Reshaping an antibody against chorismate mutase

The target is a chorismate mutase from Alphaproteobacteria: MTSYKPAQDCNSMAELRLEIDAIDMALVDLLARRAGYIDRAVDLKPTEGLPARIPARVNEVLANVSKRAAESGLDPQLAETLWTELIEWSIQRESDTLGG

The starting binder is an antibody Fv, with heavy and light variable domains: VH: EVQLQQSGPELVKPGASVKISCKASGYTFTHDFVHWVKQSHGKSLEWVGYTNRVTRHKGYNQKFKSKATLTLDNSSRTAYMELRSLTSEDSAVYYCVRSVDDPDKPNYFYWGQGTTLTVSS VL: DIKMTQSPSSMYASLGERVTITCKASQGIYGYLSWFQQKPGKSPKTLIYRASNLGDGVPSRFSGSGSGQDYSLTISSLEYEDMGIYYCLQSLTDTSTFGAGTKLELK

Predicted structure:
Amino acid sequence: MTSYKPAQDCNSMAELRLEIDAIDMALVDLLARRAGYIDRAVDLKPTEGLPARIPARVNEVLANVSKRAAESGLDPQLAETLWTELIEWSIQRESDTLGG
Amino acid sequence: EVQLQQSGPELVKPGASVKISCKASGYTFTHDFVHWVKQSHGKSLEWVGYTNRVTRHKGYNQKFKSKATLTLDNSSRTAYMELRSLTSEDSAVYYCVRSVDDPDKPNYFYWGQGTTLTVSS
Amino acid sequence: DIKMTQSPSSMYASLGERVTITCKASQGIYGYLSWFQQKPGKSPKTLIYRASNLGDGVPSRFSGSGSGQDYSLTISSLEYEDMGIYYCLQSLTDTSTFGAGTKLELK
């Protein structure tokens, strides 16, 4: 399990940047995993008659990340901005195959 | 408390255009969809289309794609539906409806009071 | 487009009676279904969202249930103020569709 130095224990910008860089690499790895599930959805959605774009699901995802952000001390508006981009990218990726 | 205030009744001649507005207040949600719904007298509800307020992506019922144009003014929290080439078949009450990303009740629908459009020579 | 078949188109019921209204979708809609009530001269009001969640200020005698293609709205004990027209709406796809409505009248 990767352990990050707490922010208050970083005593230089060099130390702080190492921690930020490490967390950014972990975030990219998680986004890559998320994209893998989006690619799997391309296979599953036709078998269930689902389109790439599901507007009510967009609202649900944004509500979920907004709630988790508030609980974790992250600005919910930042989370919604990021996930708005992720969701639209995901819809477009699915639409390139599924149509829609 | 979320309030949706639509523009007042319209009496217009065939062939004209009309632009119906819907302004939100008491609104704290970051993302939503703005929907428009038609109800002809004595008839059921018909969904016209929507706009994603943030991404500006739009979905139209094909029946209304050549009739309606959906636009937004986010600075004033106002949505618009323009109906063109009006005929008597366009006479109806038109509702704006918002579905929201509220963490406590996602996809809850908030309804405007309706705008009555009468197309008559 | 997903067709929503709402039943019955109209009904009479007595005060205190249990009332059930149904909507059947032409494909599975994964609980992306809402129920609305419209009283004469008023805009529709949300009763149920996401198939089973009670809307704000809606009396507990209303409930929603269902999954897949089949959904129901139940009023456990009819009251006078429950008269009106009830609509379902599917919101799974880019093109949302309403049921045709159910007019509920006092017997």
């Amino acid at each position: 399990m990767t352990s990050y130095k707490p922010a208050q224990d970083c005593n230089s910008m060099a130390e702080l940047r190492l921690e930020i860089d490490a967390i950014d690499m972990a975030l990219v790895d998680l986004l890559a995993r998320r994209a893998g599930y989006i690619d799997r959805a391309v296979d599953l959605k036709p078998t269930e008659g689902l389109p790439a774009r599901i507007p009510a699901r967009v609202n649900e995802v944004l509500a979920n990340v907004s709630k988790r952000a508030a609980e974790s001390g992250l600005d919910p508006q930042l989370a919604e901005t990021l996930w708005t981009e992720l969701i639209e990218w995901s819809i477009q990726r699915e639409s390139d195959t599924l149509g829609g | 408390e979320v309030q949706l205030q639509q523009s007042g009744p319209e009496l217009v001649k065939p062939g004209a255009s009309v632009k119906i507005s819907c302004k939100a207040s008491g609104y704290t949600f970051t993302h939503d969809f703005v929907h428009w719904v038609k109800q002809s007298h004595g008839k059921s509800l018909e969904w016209v289309g929507y706009t994603n307020r943030v991404t500006r992506h739009k979905g139209y019922n094909q029946k209304f794609k050549s009739k309606a144009t959906l636009t937004l003014d986010n600075s004033s929290r106002t949505a618009y539906m323009e109906l063109r080439s009006l005929t008597s078949e366009d006479s109806a009450v038109y509702y704006c409806v918002r579905s929201v990303d509220d963490p406590d009740k996602p996809n809850y629908f908030y309804w405007g009071q309706g705008t009555t459009l009468t197309v008559s020579s | 487009d997903i067709k929503m078949t709402q039943s019955p188109s109209s009904m009479y019921a007595s005060l205190g009676e249990r009332v059930t209204i149904t909507c059947k979708a032409s494909q599975g809609i994964y609980g992306y279904l809402s129920w609305f009530q419209q009283k004469p001269g008023k805009s529709p009001k949300t009763l149920i969202y996401r198939a089973s969640n009670l809307g704000d200020g809606v009396p507990s005698r209303f409930s929603g249930s269902g999954s897949g293609q089949d959904y129901s709205l139940t009023i456990s004990s009819l009251e006078y103020e429950d008269m009106g027209i009830y609509y379902c709406l599917q919101s799974l796809t880019d093109t949302s569709t309403f049921g045709a409505g159910t007019k509920l009248e006092l017997k």

The site centers on a target helix carrying Pro55, Ala56, Asn59, Glu60 and Leu62. Before it runs a stretch from Glu48 to Ile54, mostly loop, and nearby lies another helix bearing Glu80. The light chain mainly covers the loop and the heavy chain the helices. All structures and outcomes here come from computation, not from an assay.

Numbering is sequential along each chain rather than by an antibody scheme. Binder residues are marked heavy or light, and unmarked residues belong to the target. Each mutant is made from, and compared with, the parent sequence, meaning the best design so far.

Is heavy p.Asp102Thr/light p.Tyr30His likely to make the binder stickier? Heavy Asp102, in CDR-H3, only grazes Ala63. Light Tyr30, in CDR-L1, rests on Leu50 and hydrogen-bonds to both the backbone and side chain of Glu48.

Yes, it is predicted to be stickier, and this mutant becomes the parent sequence. Heavy Thr102 has no lasting contact, while light His30 keeps the backbone bond and lies against Glu48 and Leu50. Elsewhere, heavy Asn52 and the backbone of heavy Asp32 gain hydrogen bonds to Asn59, and heavy Thr30 loses its bond to Glu80. A better seat around Asn59 may explain the gain, though this mutant alone cannot divide the credit.

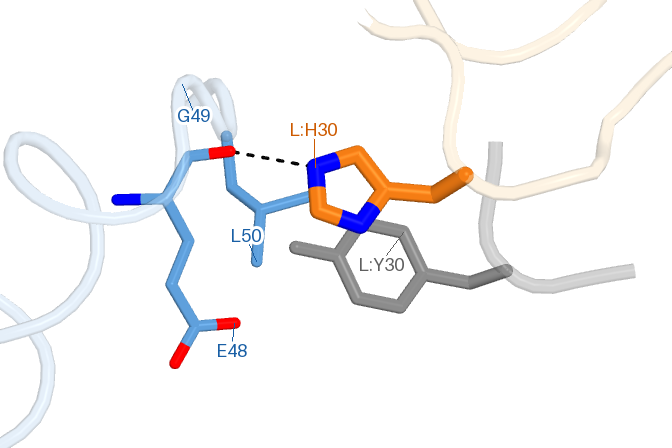
Light p.Tyr30His beside target Glu48, Gly49 and Leu50, with the old side chain in gray, the new one in orange and the target's residues in blue. The close-ups each come from a single predicted structure, whose polar contacts are dashed; the text follows the consensus of the predictions, so the two can differ.

Where does heavy p.Phe33Gly/p.Asp101Gln stand relative to the parent sequence? The ring of heavy Phe33, in CDR-H1, lies across Pro55, Ala56 and Asn59, and heavy Asp101 touches Ala56 and Asn59.

It comes out ahead in predicted binding, and both substitutions carry forward. Heavy Gly33 just brushes Asn59, and heavy Gln101 leans on Asn59 and Glu60. Heavy Asn107 picks up Ala56 and light Asp94 picks up Arg53, although heavy Asp32 gives up its bond to Asn59. Perhaps removing a bulky ring lets the surrounding loops settle against the helix, but either substitution could be responsible.

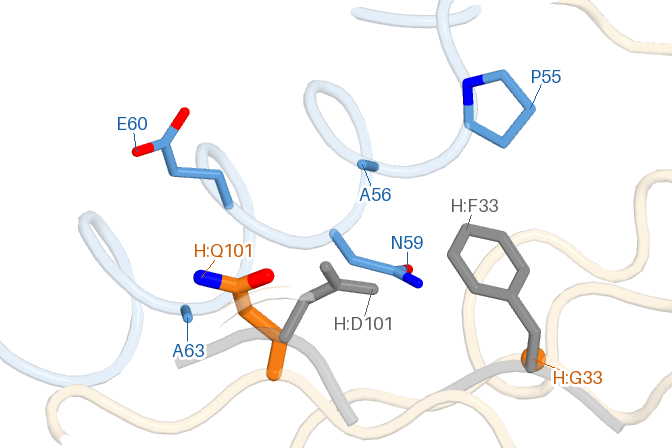
Heavy p.Phe33Gly/p.Asp101Gln with target Pro55, Ala56, Asn59, Glu60 and Ala63.

Should heavy p.His57Leu/light p.Leu92His be tagged better, worse or a tie? Heavy His57, in CDR-H2, lies against Arg53 and hydrogen-bonds to it. Light Leu92, in CDR-L3, nestles against Pro51 and Ile54.

The prediction is much worse, so the parent sequence stays. The mutant has no reliable modelled pose from which to read new contacts. A leucine side chain cannot hydrogen-bond to arginine, and histidine is a more polar partner for a greasy proline and isoleucine patch, so both changes are plausible culprits.

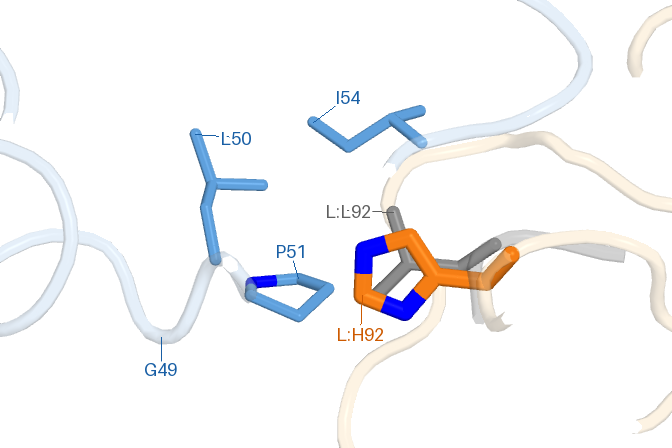
Light p.Leu92His near target Leu50, Pro51 and Ile54.

Would heavy p.Thr55Ile/light p.Leu92Phe make binding worse or better? Heavy Thr55 rests on Thr84, and light Leu92 is still on Pro51 and Ile54.

Modelled binding is far worse, and again the complex cannot be placed with confidence. Phenylalanine keeps light position 92 hydrophobic, so if the trouble lies there, it may be a matter of size and shape. Isoleucine also replaces the hydroxyl of heavy Thr55 with extra hydrocarbon, which could matter just as much.

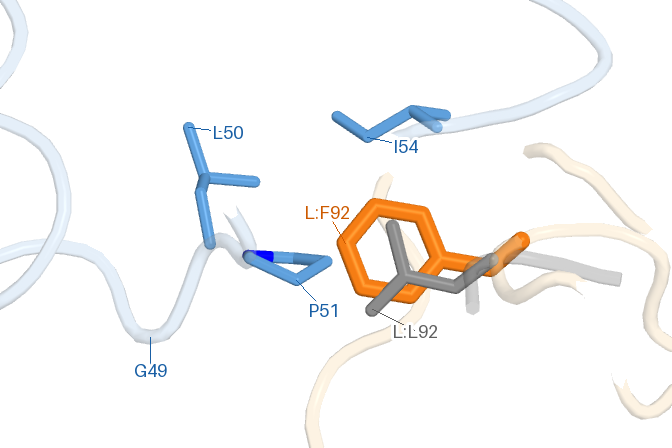
Light p.Leu92Phe near target Leu50, Pro51 and Ile54.

True or false: heavy p.Tyr50Gly/p.Thr55Ser binds about as well as the parent sequence? Both positions are in CDR-H2, where heavy Tyr50 covers Pro55 and heavy Thr55 meets Thr84.

False, as the mutant is predicted to bind much less well. Heavy Gly50 makes no stable contact, heavy Ser55 touches Glu88 instead of Thr84, and heavy His57 loses its hydrogen bond to Arg53. A new salt bridge from heavy Arg53 to Glu80 and a contact from heavy Val54 to Thr84 do not compensate. Aromatic rings pack well against proline, so losing the tyrosine is a likely cost, although it is not tested alone.

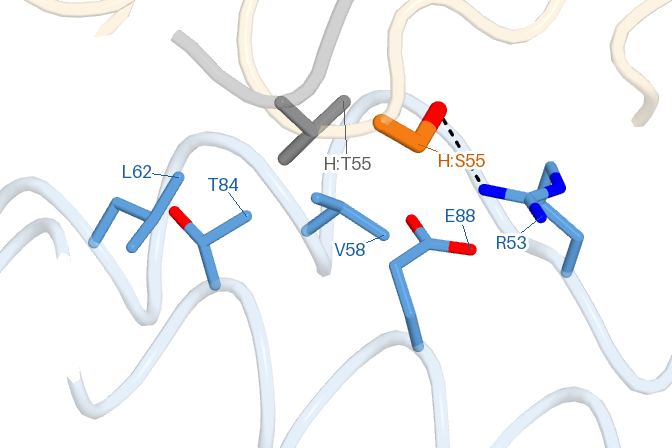
Heavy p.Thr55Ser with target Arg53, Val58, Leu62, Thr84 and Glu88.

Is light p.Asp94Lys likely to tighten the binder's hold? Light Asp94, in CDR-L3, sits against the target's Arg53.

No, the hold is expected to weaken, and the substitution is dropped. Light Lys94 only skims Arg53 and Pro55. The likely reason is electrostatic: a negative side chain is a comfortable neighbor for arginine, whereas a positive one is repelled.

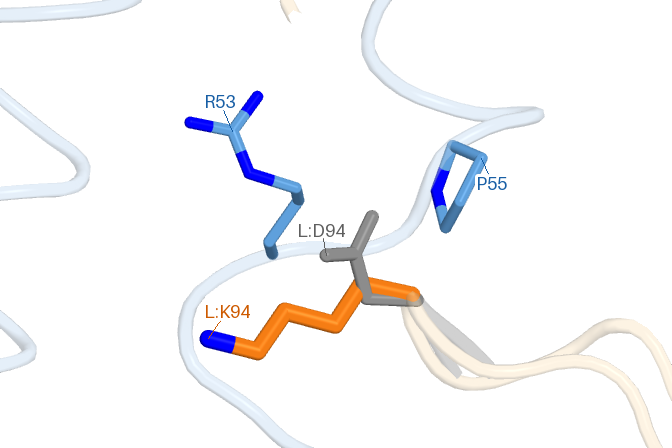
Light p.Asp94Lys beside target Arg53 and Pro55.

How does heavy p.Asp32Gln/p.Gln101Lys place against the parent sequence? Heavy Asp32 makes glancing contact with Asn59, and heavy Gln101 lies on Asn59 and Glu60.

It falls far behind in the prediction, with no dependable pose. Lysine might seem a natural partner for Glu60, but a nearby opposite charge does not guarantee a fit. Both substitutions lengthen side chains near Asn59 and together they add net positive charge, so crowding or altered loop conformations are possible. There are no contacts to settle the matter.

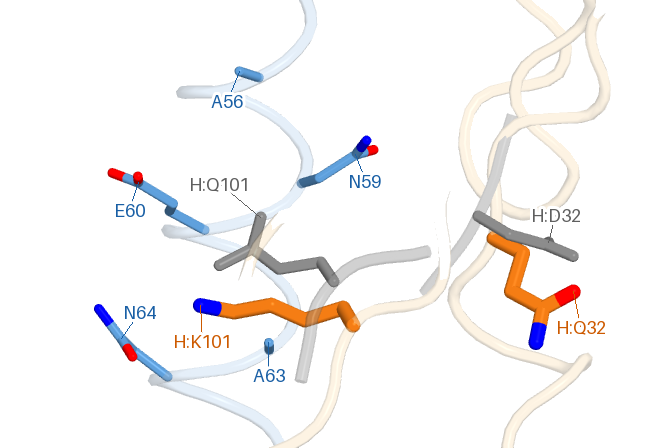
Heavy p.Asp32Gln/p.Gln101Lys near target Ala56, Asn59, Glu60, Ala63 and Asn64.

Is light p.Gly28Leu/p.Leu92Asn better, worse or a tie? Light Gly28 sits at the fringe of the interface by Gly49, and light Leu92 covers Pro51 and Ile54.

It is computed to be much worse, and no convincing complex emerges. Asparagine is close to leucine in size but polar, which probably suits the hydrophobic patch poorly. Replacing a glycine may also strain CDR-L1. Mutants with histidine, phenylalanine and asparagine at light position 92 all fare badly, which points toward keeping leucine, though each carries another substitution too.

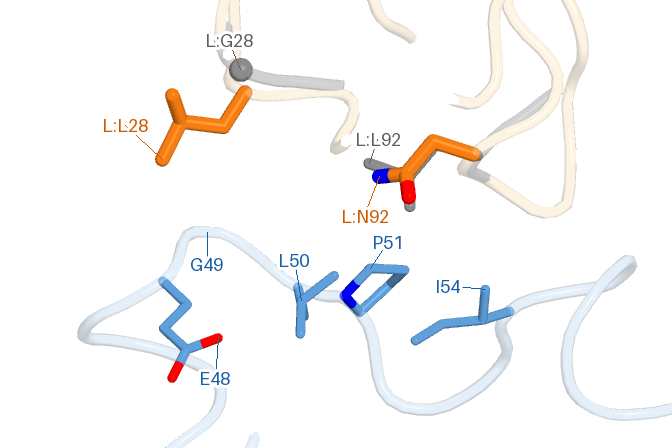
Light p.Gly28Leu/p.Leu92Asn along target Glu48, Gly49, Leu50, Pro51 and Ile54.

Would light p.His30Tyr, which restores the starting residue, help or hurt? Light His30 hydrogen-bonds to the backbone of Glu48 and touches Glu48 and Leu50.

It hurts predicted binding, so the histidine stays. Light Tyr30 makes the same contacts, and light Gln27 even gains a hydrogen bond to the backbone of Gly49, so the contacts do not explain the loss. The smaller ring may simply fit better. Because this substitution stands alone, it does show that the predictions prefer histidine in this background.

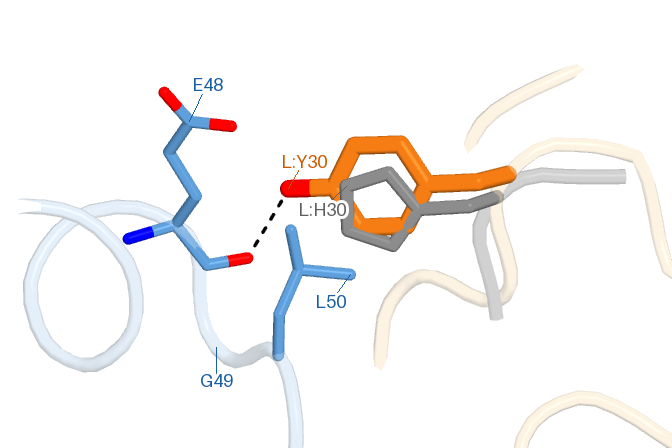
Light p.His30Tyr beside target Glu48, Gly49 and Leu50.

Is it true that heavy p.Val54Leu/p.His57Trp and the parent sequence bind about equally? Heavy Val54 makes a hydrophobic contact with Leu62, and heavy His57 both touches and hydrogen-bonds to Arg53.

No, the mutant's modelled binding is far weaker. Heavy Leu54 keeps Leu62 and extends to the charged Glu80. Heavy Trp57 still lies against Arg53 but without the hydrogen bond, and light Asp94 loses touch with that arginine. A disturbed setting for Arg53 is one reasonable explanation, and excess bulk at heavy position 54 is another.

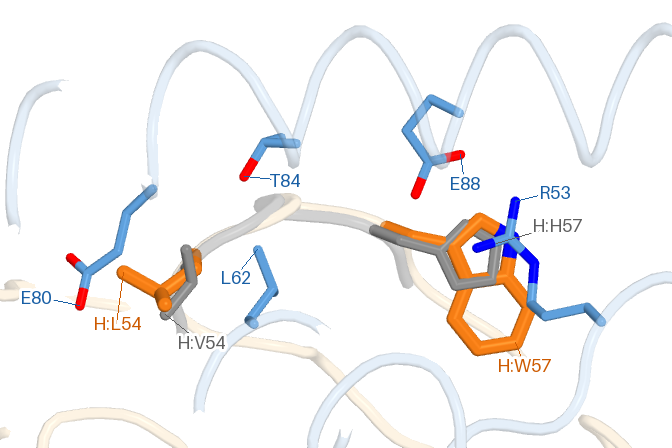
Heavy p.Val54Leu/p.His57Trp with target Arg53, Leu62, Glu80, Thr84 and Glu88.

Is heavy p.Gly33Asn likely to make the binder cling more tightly? Heavy Gly33 has no side chain and only brushes Asn59.

Yes, tighter binding is predicted, and this mutant is the new parent sequence. Heavy Asn33 hydrogen-bonds to Asn59 and to the backbone of Pro55. A compact amide seems well matched to this spot, since it satisfies polar groups on the helix that neither glycine nor the original phenylalanine can pair with through a side chain.

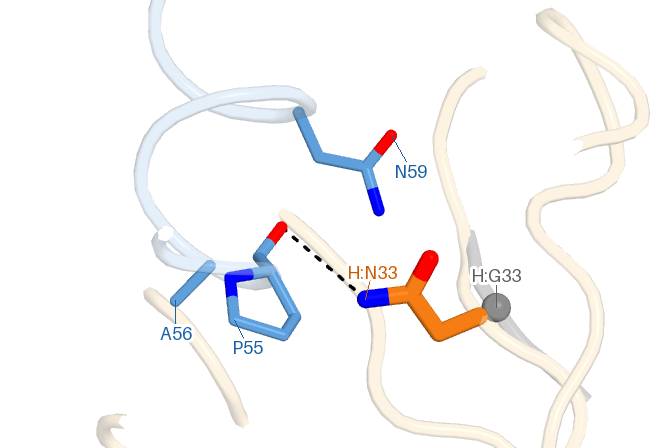
Heavy p.Gly33Asn with target Pro55, Ala56 and Asn59.

Where does light p.Ser52Thr rank beside the parent sequence? Light Ser52, in CDR-L2, has no persistent contact with the target.

The two are about level in predicted binding, and the parent sequence is kept. Light Thr52 also stays clear of the target, so its extra methyl group presumably has nothing to act on.

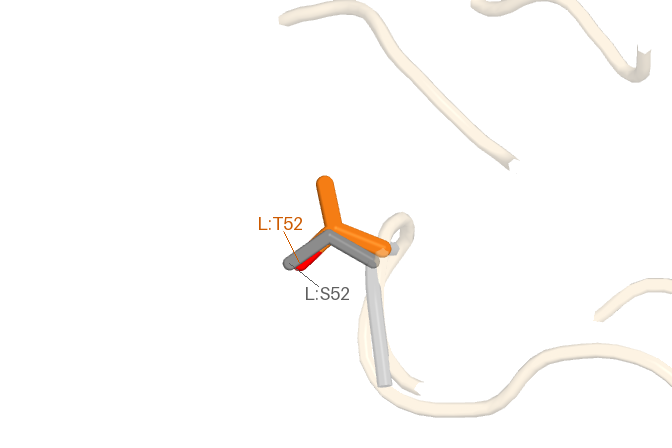
Light p.Ser52Thr, with no target residue close enough to be drawn.

Which tag fits heavy p.Gln101Asp/light p.Gly31Asp: better, worse or tie? Heavy Gln101 rests on Asn59 and Glu60, while light Gly31 makes no regular contact.

The prediction is roughly a tie, and neither substitution is kept. Heavy Asp101 touches Ala56 and Asn59 and hydrogen-bonds to Asn59, while light Asp31 stays off the target. Unless the two effects cancel, heavy position 101 accepts aspartate about as well as glutamine. That hints that the earlier gain owed more to removing heavy Phe33, although the background has since changed.

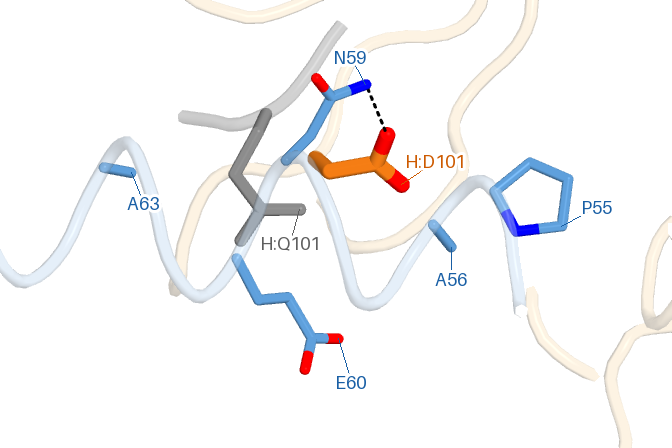
Heavy p.Gln101Asp near target Pro55, Ala56, Asn59, Glu60 and Ala63.

Would heavy p.Val54Trp weaken or strengthen binding? The small, branched side chain of heavy Val54 touches Leu62.

Binding is expected to weaken, so the valine remains. Heavy Trp54 reaches Leu62, Gln77, Glu80 and Thr84, and it hydrogen-bonds to Thr84 and the backbone of Glu80. These richer contacts do not account for the result. The large ring may nudge the rest of the binder out of its preferred position, an idea that also fits the mutant with leucine here.

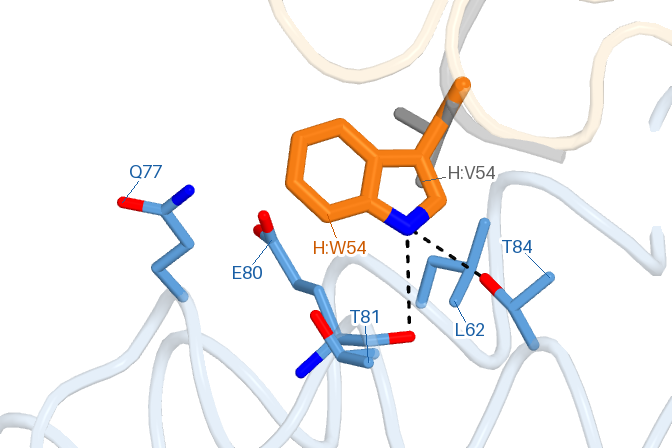
Heavy p.Val54Trp with target Leu62, Gln77, Glu80, Thr81 and Thr84.

True or false: heavy p.Arg53Ser/light p.Ser52Thr is about equal to the parent sequence? Neither heavy Arg53 nor light Ser52 holds a steady contact with the target.

True, predicted binding is about the same, and the parent sequence stands. Neither new side chain engages the target. Since the light substitution is neutral on its own, heavy Arg53 appears dispensable too, even though it sits in a CDR.

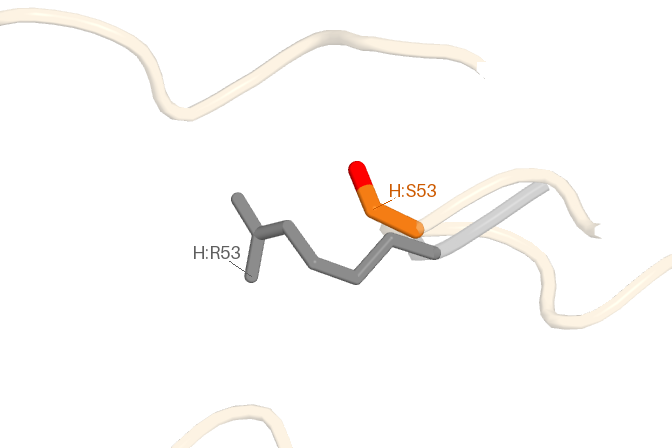
Heavy p.Arg53Ser, with no target residue near enough to be shown.

The best design overall differs from the start by heavy p.Phe33Asn/p.Asp101Gln/p.Asp102Thr and light p.Tyr30His. It is predicted to bind far better than the starting Fv, with moderate confidence in the modelled interface.

Its sequence is: VH: EVQLQQSGPELVKPGASVKISCKASGYTFTHDNVHWVKQSHGKSLEWVGYTNRVTRHKGYNQKFKSKATLTLDNSSRTAYMELRSLTSEDSAVYYCVRSVQTPDKPNYFYWGQGTTLTVSS VL: DIKMTQSPSSMYASLGERVTITCKASQGIHGYLSWFQQKPGKSPKTLIYRASNLGDGVPSRFSGSGSGQDYSLTISSLEYEDMGIYYCLQSLTDTSTFGAGTKLELK

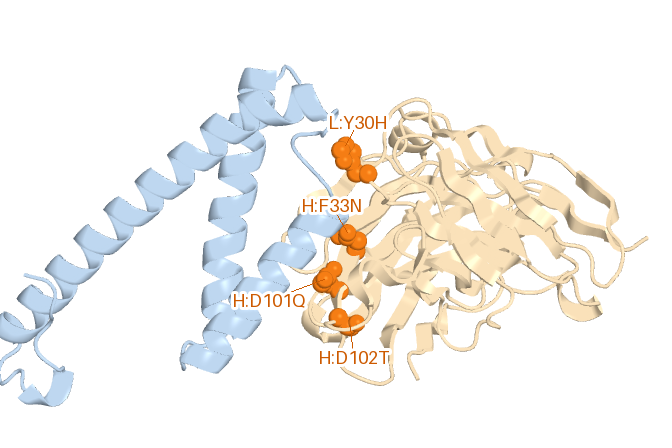
The whole final complex, with the target in pale blue, the binder in pale orange and the side chains that differ from the start as orange spheres.

For this target, the predictions favor compact polar side chains around Asn59. Heavy Asn33 has the clearest support, joined by heavy Asn52 and by glutamine or aspartate at heavy position 101. Heavy His31, never substituted, spans Asn59, Leu62 and Ala63 and hydrogen-bonds to Glu80. At Glu48 and Leu50, light His30 is preferred to tyrosine. Arg53 appears to want a hydrogen-bonding partner such as heavy His57, with an acidic rather than basic residue at light position 94.

The hydrophobic spots seem to call for a close fit: light Leu92 on Pro51 and Ile54, heavy Tyr50 on Pro55 and heavy Val54 on Leu62, with heavy Thr55 alongside on Thr84. Much of that evidence comes from paired substitutions, so it is less certain. The predictions argue against extra bulk at heavy position 54, a positive charge facing Arg53 and disturbing light Leu92 or heavy Tyr50, and they offer little reward for the changes tried at positions that do not reach the target.